# Mutating an antibody Fv against a DUF3243 protein

The target is a DUF3243 domain-containing protein from Bacillota.

Target sequence: MPEFSEVFRQQLTVLADKVRTMENLGMSNEGIAGVVTEVGDWLAREAEPRSAEQRLLKEMWQHASNQEQAQIATALIKLADRTVGRGVAK

Starting Fv, numbered sequentially along each chain: VH: QVQLQQPGAELVMPGASVKLSCKASGYTFTSYGMHWVKQRPGEGLEWIGEINPGIGNTNDNQKFKGKATLTVDKSSSTAYMQLSSLTSEDSAVYYCARGKPFGSGPHGIDYWGQGTSVTVSS VL: DIQMTQSPSSLSASLGGKVTITCKASQDINNFLAWYQHKPGKGPRLLIHYTSKLGPGIPSRFSGSGSGRDYSFSISNLEPVDIATYYCLQGNDGSTFGAGTKLELK

Predicted starting complex, target first:
């Protein structure tokens, strides 16, 4: 199992909760747009990341194209669901 | 709470340059892209470019290369657009607008300034 | 550069009715398309982003759809406050506005 900082595990829990309704839409345009929006807002909300994991994701996001950001967000939500014991929306 | 403050008007002479400002508040300035948009009287909206305030890179409309230069001042949370070699074609309203986190494209531009009316006098 | 062809250039419709506006891109824009409402003297207002996602506080009578190069935007149950010019904006590679659609009520 991945070992994350306690702060980052809490951050993943919050993200998973916020996007649960969007995951029910699956890979629809609305679902993807929602996930990208929530991840981007999470990374942008504070000037200083609260965890090393968040810092890495922020750096990746800053240099990513629109399509790359969608893929990072989707992958992150799958990780968040696995980490907090939730299934990935199909 | 998100606000983009622009001066209402600028009167400038042909051949001169002008530097338009856009003061941001209510959010983390360096975490969101900043876009600039032109509208001439009676015409539609035209995208000029965007800047990522966190790292300073820009993505500019080819049409405005050499005309518009985008910069930021992180310490004052202010974006700037300099228009050079002004002609009557540059008389327009210019908007700044906040884009997606970290400035990746104009998709989802969510907050707009009220615009600065630039008049290039004869 | 990506070109956006927006149709129609103007519309006239009745209160409570429905209108549909289209935008066609010169190449695939991968759903990176937004719709804006613009009224004179104000900054544009985001209605829809990523093809179909409603902006914050935007009522569900606004909708969007499409893929690839072909995108649609609709307003149902038209109200007087919907009198405005509407623009699509692609954000796949740089950005390009459509020419706009002026909506008037009969």
């Amino acid at each position: 199992m991945p070992e994350f900082s306690e702060v980052f595990r809490q951050q993943l829990t919050v993200l998973a909760d916020k996007v649960r309704t969007m995951e029910n839409l699956g890979m629809s345009n609305e679902g993807i747009a929602g996930v990208v929006t929530e991840v981007g807002d999470w990374l942008a909300r504070e000037a200083e990341p609260r965890s090393a994991e968040q810092r890495l994701l922020k750096e990746m996001w800053q240099h990513a194209s629109n399509q790359e950001q969608a893929q990072i967000a989707t992958a992150l939500i799958k990780l968040a669901d696995r980490t907090v014991g939730r299934g990935v929306a199909k | 709470q998100v606000q983009l403050q622009q001066p209402g008007a600028e009167l400038v002479m042909p051949g001169a340059s002008v530097k338009l400002s856009c003061k941001a508040s209510g959010y983390t300035f360096t975490s969101y892209g900043m876009h600039w948009v032109k509208q001439r009287p009676g015409e539609g909206l035209e995208w000029i470019g965007e800047i990522n305030p966190g790292i300073g890179n820009t993505n500019d409309n080819q049409k405005f290369k050499g005309k518009a230069t985008l910069t930021v001042d992180k310490s004052s949370s202010t974006a700037y657009m300099q228009l050079s070699s002004l002609t009557s074609e540059d008389s327009a309203v210019y908007y700044c607008a906040r884009g997606k986190p970290f400035g990746s494209g104009p998709h989802g531009i969510d907050y707009w300034g009220q615009g600065t009316s630039v008049t290039v006098s004869s | 550069d990506i070109q956006m062809t927006q149709s129609p250039s103007s519309l006239s419709a009745s209160l409570g009715g429905k209108v549909t506006i289209t935008c066609k891109a010169s190449q695939d824009i991968n759903n990176f398309l937004a719709w804006y409402q613009h009224k004179p003297g104000k900054g544009p207002r985001l209605l829809i982003h990523y093809t179909s996602k409603l902006g914050p506080g935007i009522p569900s009578r606004f909708s969007g759809s499409g893929s690839g190069r072909d995108y649609s935007f609709s307003i149902s149950n038209l109200e007087p406050v919907d009198i405005a010019t509407y623009y699509c904006l692609q954000g796949n590679d740089g950005s390009t506005f459509g020419a706009g659609t002026k909506l008037e009520l009969k």

Every structure and binding outcome here is computed rather than measured.

## Step 1: heavy N57Y, F102E and G105P

Before we order them, are heavy N57Y, F102E and G105P expected to hurt binding?

Prediction: No, together they are essentially neutral. In CDR-H2, Y57 gains a contact with target H63. In CDR-H3, P105 meets target T37, while E102 keeps only A44 from the target patch its ring predecessor covers: L43, A44, K58, W61 and Q62.

The pose shifts, drawing light N92 against target Q67 and breaking the hydrogen bonds of heavy T28 and S31. Gains and losses may cancel. The starting design remains the baseline.

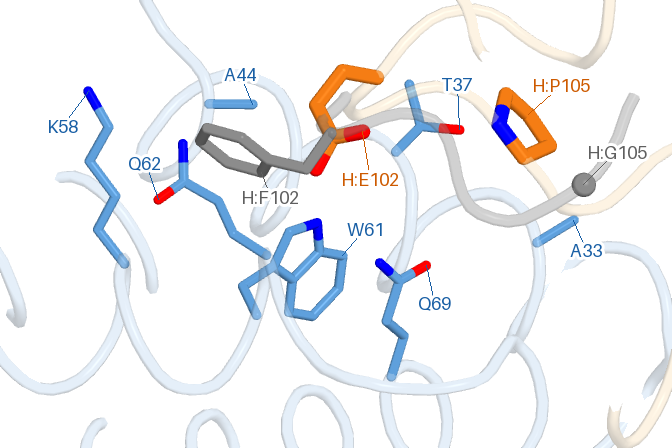
Heavy F102E and G105P near target T37, A44 and W61, with old side chains gray, new ones orange and target residues blue. Each close-up shows one of several predicted models, with close polar atoms joined by dashes; only those that persist from model to model count as bonds in the text.

## Step 2: heavy T28Y and G105D, light T51S

How do heavy T28Y and G105D with light T51S alter recognition?

Prediction: Recognition worsens, so the baseline stays. Heavy T28 in CDR-H1 normally hydrogen-bonds to the backbone of target R45 and touches A47, while the other two positions only graze the target. The variant cannot be placed reliably, leaving the cause unclear.

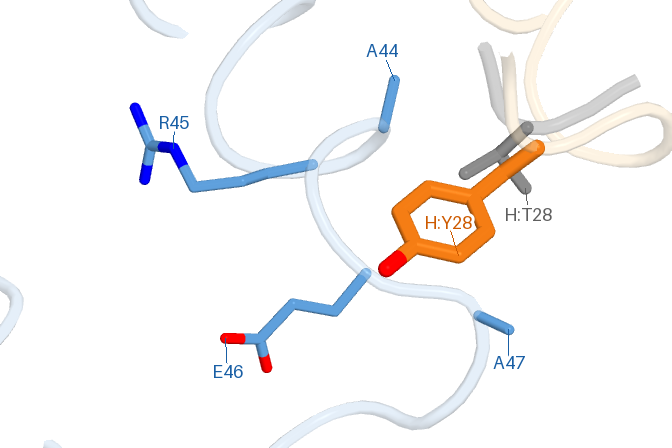
Heavy T28Y beside target A44, R45, E46 and A47.

## Step 3: heavy S31Y

Would heavy S31Y be expected to raise or lower binding?

Prediction: Lower it, most likely, and the serine stays. This small CDR-H1 residue sits against target A44 and hydrogen-bonds to its backbone. Tyrosine may be too bulky here, though there is no dependable pose to confirm that.

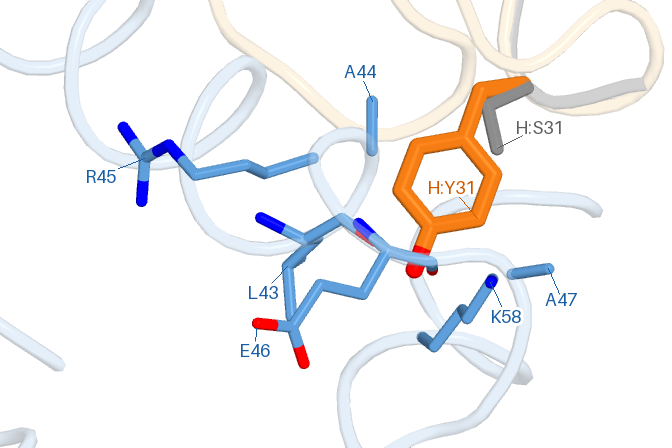
Heavy S31Y laid onto the earlier pose, near target A44, R45 and A47.

## Step 4: heavy K100R, F102Y and S104G

How does the heavy K100R, F102Y and S104G variant stack up against the baseline?

Prediction: Roughly level, and it is not adopted. Heavy R100 loses the hydrogen bond to target N66, G104 loses those to A64, N66 and Q69, and Y102 retains only W61 and Q62. The contacts do not explain why these CDR-H3 losses cost so little.

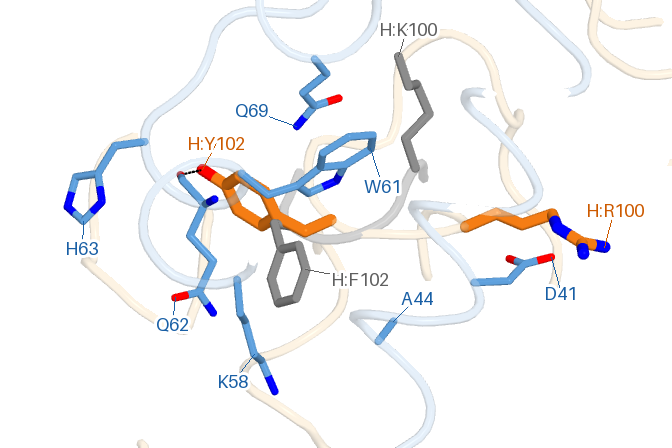
Heavy F102Y and K100R with target W61, Q62 and Q69.

## Step 5: heavy N57Y, G103S and P106I

What is the predicted binding consequence of heavy N57Y, G103S and P106I?

Prediction: Improvement. Three positions without steady contacts now reach the target's helices. Heavy Y57 rests on target H63, S103 forms a backbone-to-backbone hydrogen bond with target D41, and I106 gives target A33 a hydrophobic partner.

The pose again shifts toward light N92 contacts with target Q67, at the expense of the heavy T28 and S31 hydrogen bonds. Broader coverage may explain the gain, but no single mutation can claim it. All three enter the baseline.

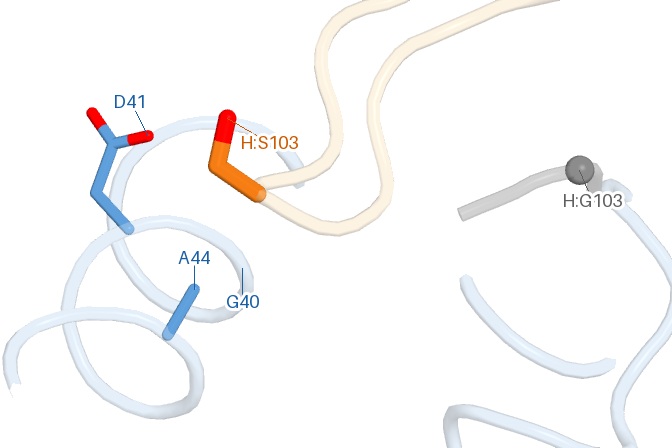
Heavy G103S near target G40, D41 and A44, with the old binder laid onto the new pose.

## Step 6: heavy G105P

Which is predicted to bind more tightly, heavy G105P or the baseline?

Prediction: The G105P variant, which becomes the baseline. Glycine only brushes target T37, whereas proline nestles against V36, N66 and Q69. Next door, heavy S103 gains contact with target G40, and heavy S104 hydrogen-bonds to T37. Proline plausibly fills space while stiffening CDR-H3.

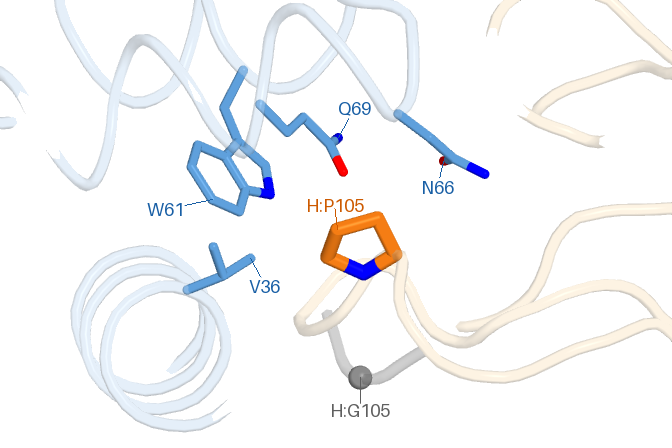
Heavy G105P among target V36, W61, N66 and Q69, with the old binder laid onto the new pose.

## Step 7: light Y50D

Should we expect light Y50D to hurt binding?

Prediction: Yes, binding suffers badly, and the tyrosine stays. Its ring, in CDR-L2, lies against target N29 and A33. A short, charged aspartate probably cannot cover that helical surface, although the variant's placement is uncertain.

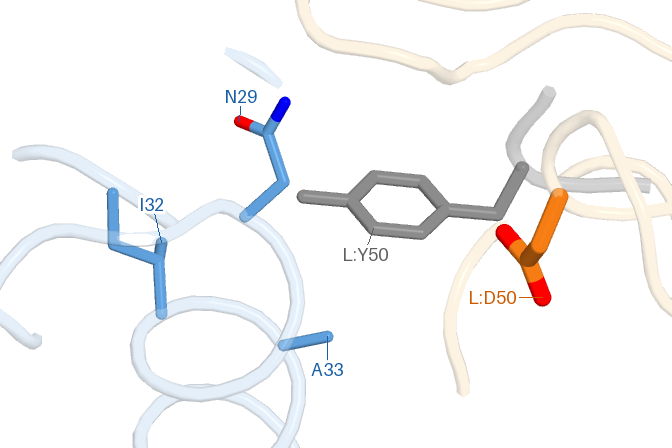
Light Y50D beside target N29, I32 and A33.

## Step 8: heavy F102A, light Y50W and D93P

What do heavy F102A and light Y50W and D93P do to recognition?

Prediction: It worsens sharply, so none is kept. In the baseline, heavy F102 covers target A44, K58, W61 and Q62, light Y50 covers N29 and A33, and light D93 in CDR-L3 touches S65. With three contact sites altered and no trustworthy pose, blame cannot be assigned.

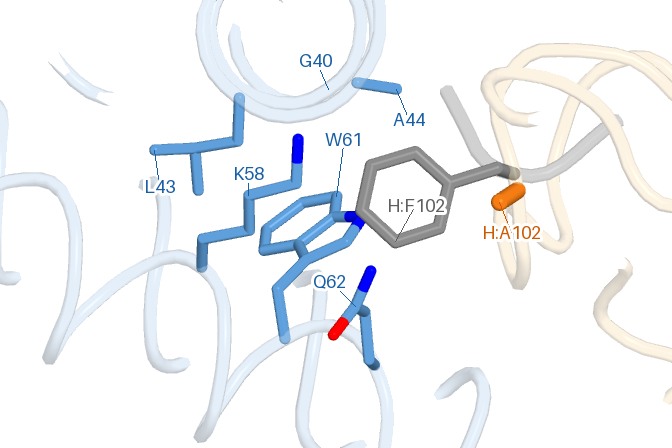
Heavy F102A with target A44, K58, W61 and Q62.

## Step 9: heavy K100L, light Y50L

Would heavy K100L with light Y50L be expected to raise or lower binding?

Prediction: Lower it, most likely by a lot, and the baseline holds. Leucine's side chain cannot reproduce the hydrogen bonds from heavy K100 to target N66 and Q69, and it lacks the flat face of light Y50. Either loss could matter, as the model settles on no clear arrangement.

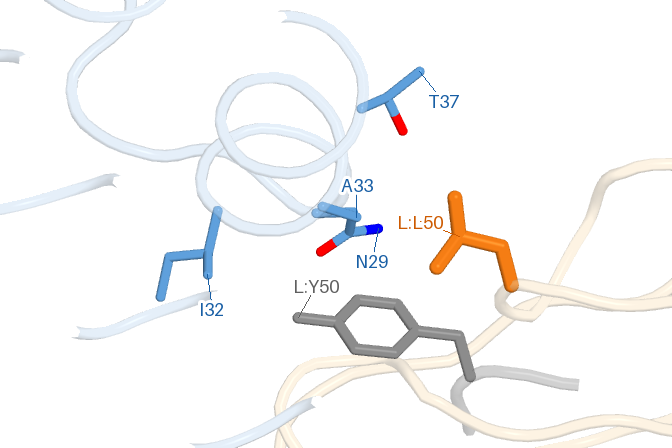
Light Y50L near target N29, I32, A33 and T37.

## Step 10: heavy F102D

How does heavy F102D stack up against the baseline?

Prediction: Roughly level, so phenylalanine stays. Aspartate gives up the ring's packing but keeps the backbone hydrogen bond to target W61, which heavy P105 now also touches. The ring seems less important than its many contacts suggest.

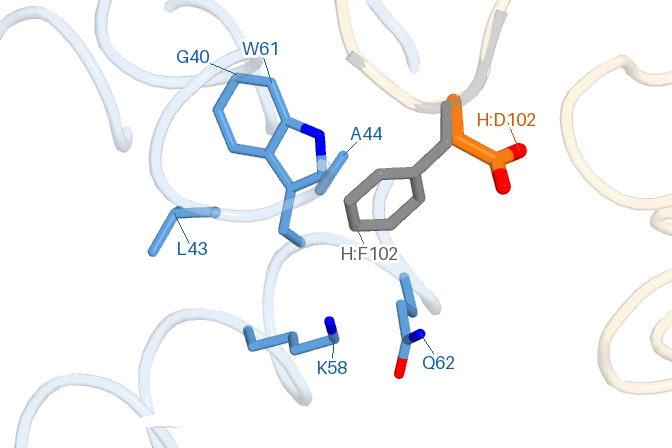
Heavy F102D with target A44, K58, W61 and Q62.

## Step 11: heavy N52R, light F32G and N92S

In brief, what is the modelled binding consequence of heavy N52R with light F32G and N92S?

Prediction: Steep decline, and the set is dropped. Glycine removes the CDR-L1 ring lying on target N66 and A70. Serine shortens the CDR-L3 residue that hydrogen-bonds to target Q67, and arginine adds bulk where CDR-H2 skims target Q62. Without a reliable pose, each remains a suspect.

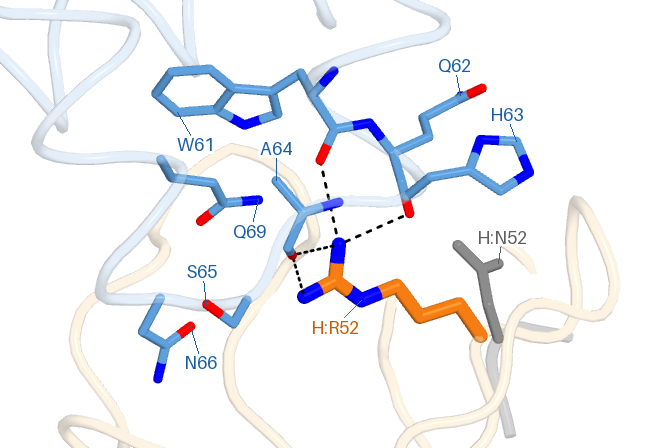
Heavy N52R near target Q62, H63 and A64.

## Step 12: light Y50L

Which is predicted to bind more tightly, light Y50L alone or the baseline?

Prediction: The baseline, by a wide margin, so it stays. Leucine loses target N29 and hardly reaches A33. CDR-H3 also loses contacts, from heavy S103, S104 and P105 to target G40, T37 and N66 respectively. Hydrophobicity alone seems insufficient, and tyrosine may help seat the heavy-chain loop too.

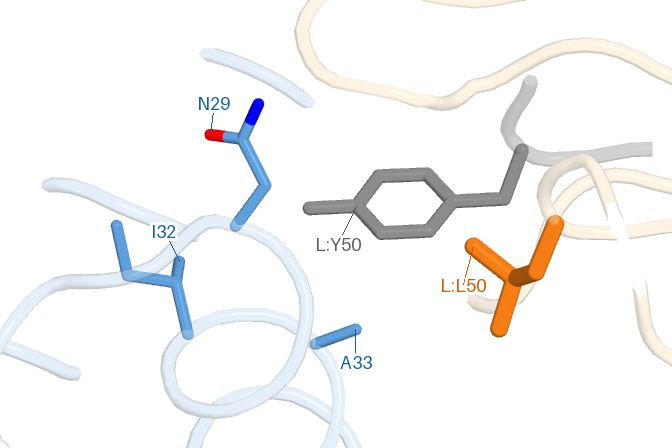
Light Y50L beside target N29, I32 and A33.

## Step 13: heavy F102S and S104Y, light N30S

Before they go on an order sheet, are heavy F102S and S104Y with light N30S predicted to hurt binding?

Prediction: Yes, severely, and none carries forward. Light N30 only grazes target Q67, and heavy 102 tolerates losing its ring in step 10. Suspicion therefore falls on tyrosine crowding the spot where heavy S104 hydrogen-bonds to target T37, but that mutation is not isolated and the pose is unresolved.

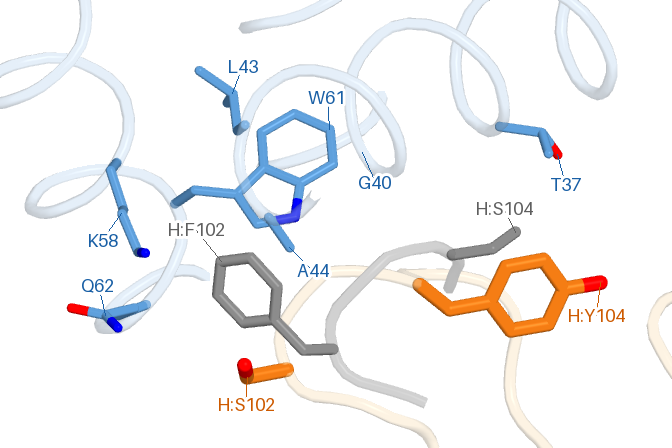
Heavy F102S and S104Y near target T37, G40, A44 and W61.

## Step 14: heavy F102E, light G91E

How do heavy F102E and light G91E alter recognition?

Prediction: Recognition improves, and both join the baseline. Heavy E102 keeps contact with target A44 and the backbone hydrogen bond to W61, trading the ring's other packing for a hydrogen bond to Q62. Light E91 in CDR-L3 retains glycine's backbone bond to target N66. Heavy S103 lets go of target G40, and light D93 of S65.

Glutamate's longer reach may supply a polar contact that aspartate misses, but either mutation could account for the gain.

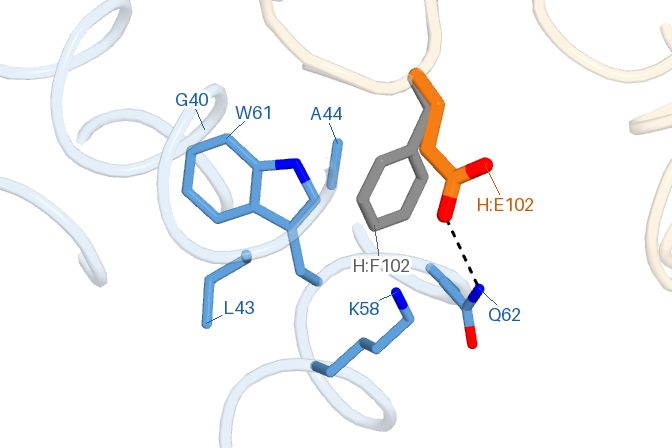
Heavy F102E with target A44, W61 and Q62.

## Step 15: heavy H107Y

Would heavy H107Y be expected to raise or lower binding?

Prediction: Neither, most likely. At this CDR-H3 position, neither histidine nor tyrosine steadily touches the target, which probably explains the indifference. Histidine stays.

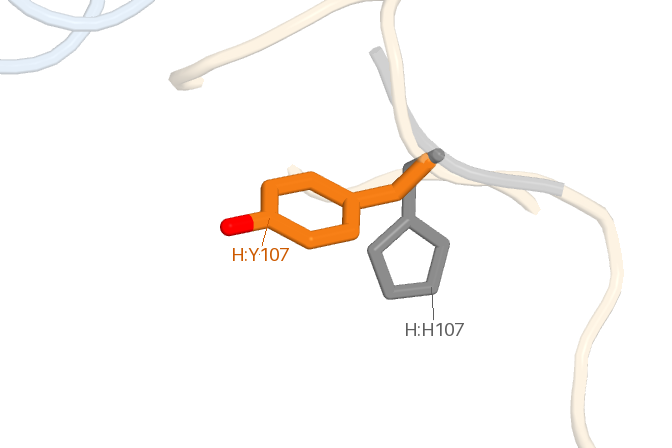
Heavy H107Y, with no target residue close enough to draw.

## Step 16: heavy S103T and P105Q

Where does the heavy S103T and P105Q variant stand against the baseline?

Prediction: Far behind it, so both are discarded. Heavy T103 replaces packing against target D41 with a backbone hydrogen bond and touches A44. Heavy Q105 keeps target V36 and Q69 but swaps N66 for W61. These contacts do not explain so large a drop, though losing proline's rigidity might.

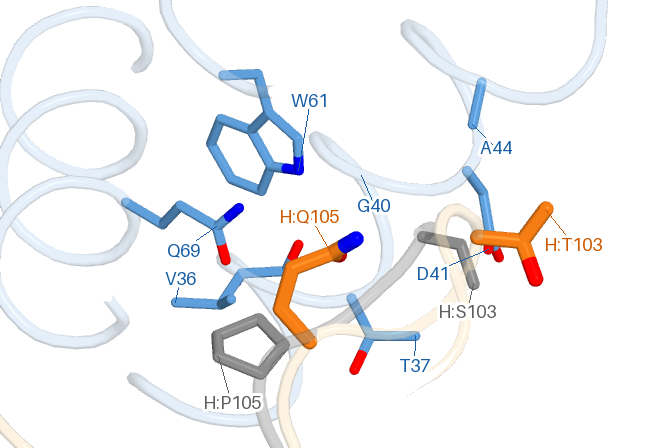
Heavy P105Q and S103T among target V36, D41, A44, W61 and Q69.

## Step 17: light E91Q

What is the expected effect of light E91Q on binding?

Prediction: Negligible, and glutamate stays. Glutamine keeps the backbone hydrogen bond to target N66, suggesting that the charge is unnecessary. Heavy P105 gains a backbone bond to N66 and light K53 a salt bridge to target E30, without evident benefit.

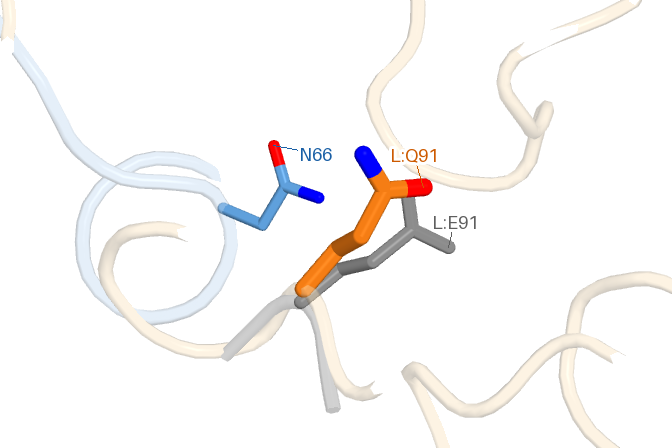
Light E91Q beside target N66.

## What this target wants from a binder

The best design comes from step 14 and carries heavy N57Y, F102E, G103S, G105P and P106I with light G91E. It is predicted to bind far better than the start, with moderate confidence in the modelled interface.

Final sequence: VH: QVQLQQPGAELVMPGASVKLSCKASGYTFTSYGMHWVKQRPGEGLEWIGEINPGIGYTNDNQKFKGKATLTVDKSSSTAYMQLSSLTSEDSAVYYCARGKPESSPIHGIDYWGQGTSVTVSS VL: DIQMTQSPSSLSASLGGKVTITCKASQDINNFLAWYQHKPGKGPRLLIHYTSKLGPGIPSRFSGSGSGRDYSFSISNLEPVDIATYYCLQENDGSTFGAGTKLELK

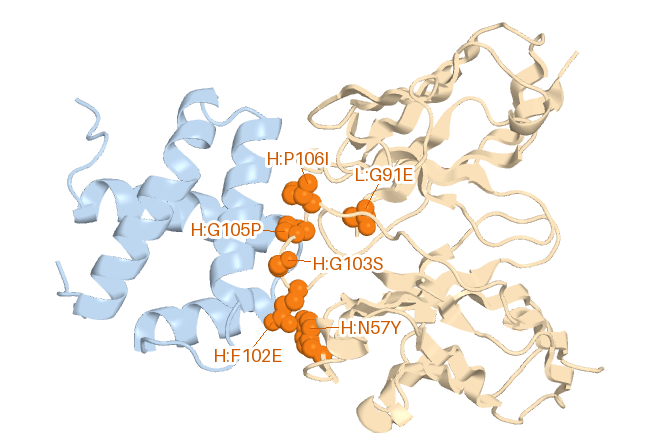
The final complex, with the target pale blue, the binder pale orange and side chains that differ from the start as orange spheres.

The predictions favor a CDR-H3 that mixes nonpolar packing with hydrogen bonds. Heavy P105 sets a compact ring against target V36, N66 and Q69, and heavy I106 covers A33. Small, polar heavy S103 and S104 meet target D41 and T37, while heavy K100 donates hydrogen bonds to N66 and Q69. Heavy 102 need not be aromatic, since glutamate keeps the backbone bond to target W61 and reaches Q62.

Around that loop, the favored design places aromatic rings: heavy Y57 on target H63, light F32 on N66 and A70, and light Y50 on N29 and A33. Light N92 hydrogen-bonds to target Q67, and light 91 accepts glutamate or glutamine.

The clearest thing to avoid is replacing light Y50, where aspartate and leucine each sharply weaken predicted binding. Tyrosine at heavy 31 is also disfavored in the starting design. Combined mutations argue more tentatively against enlarging heavy S103 or S104, replacing heavy P105, or trimming light F32 and N92.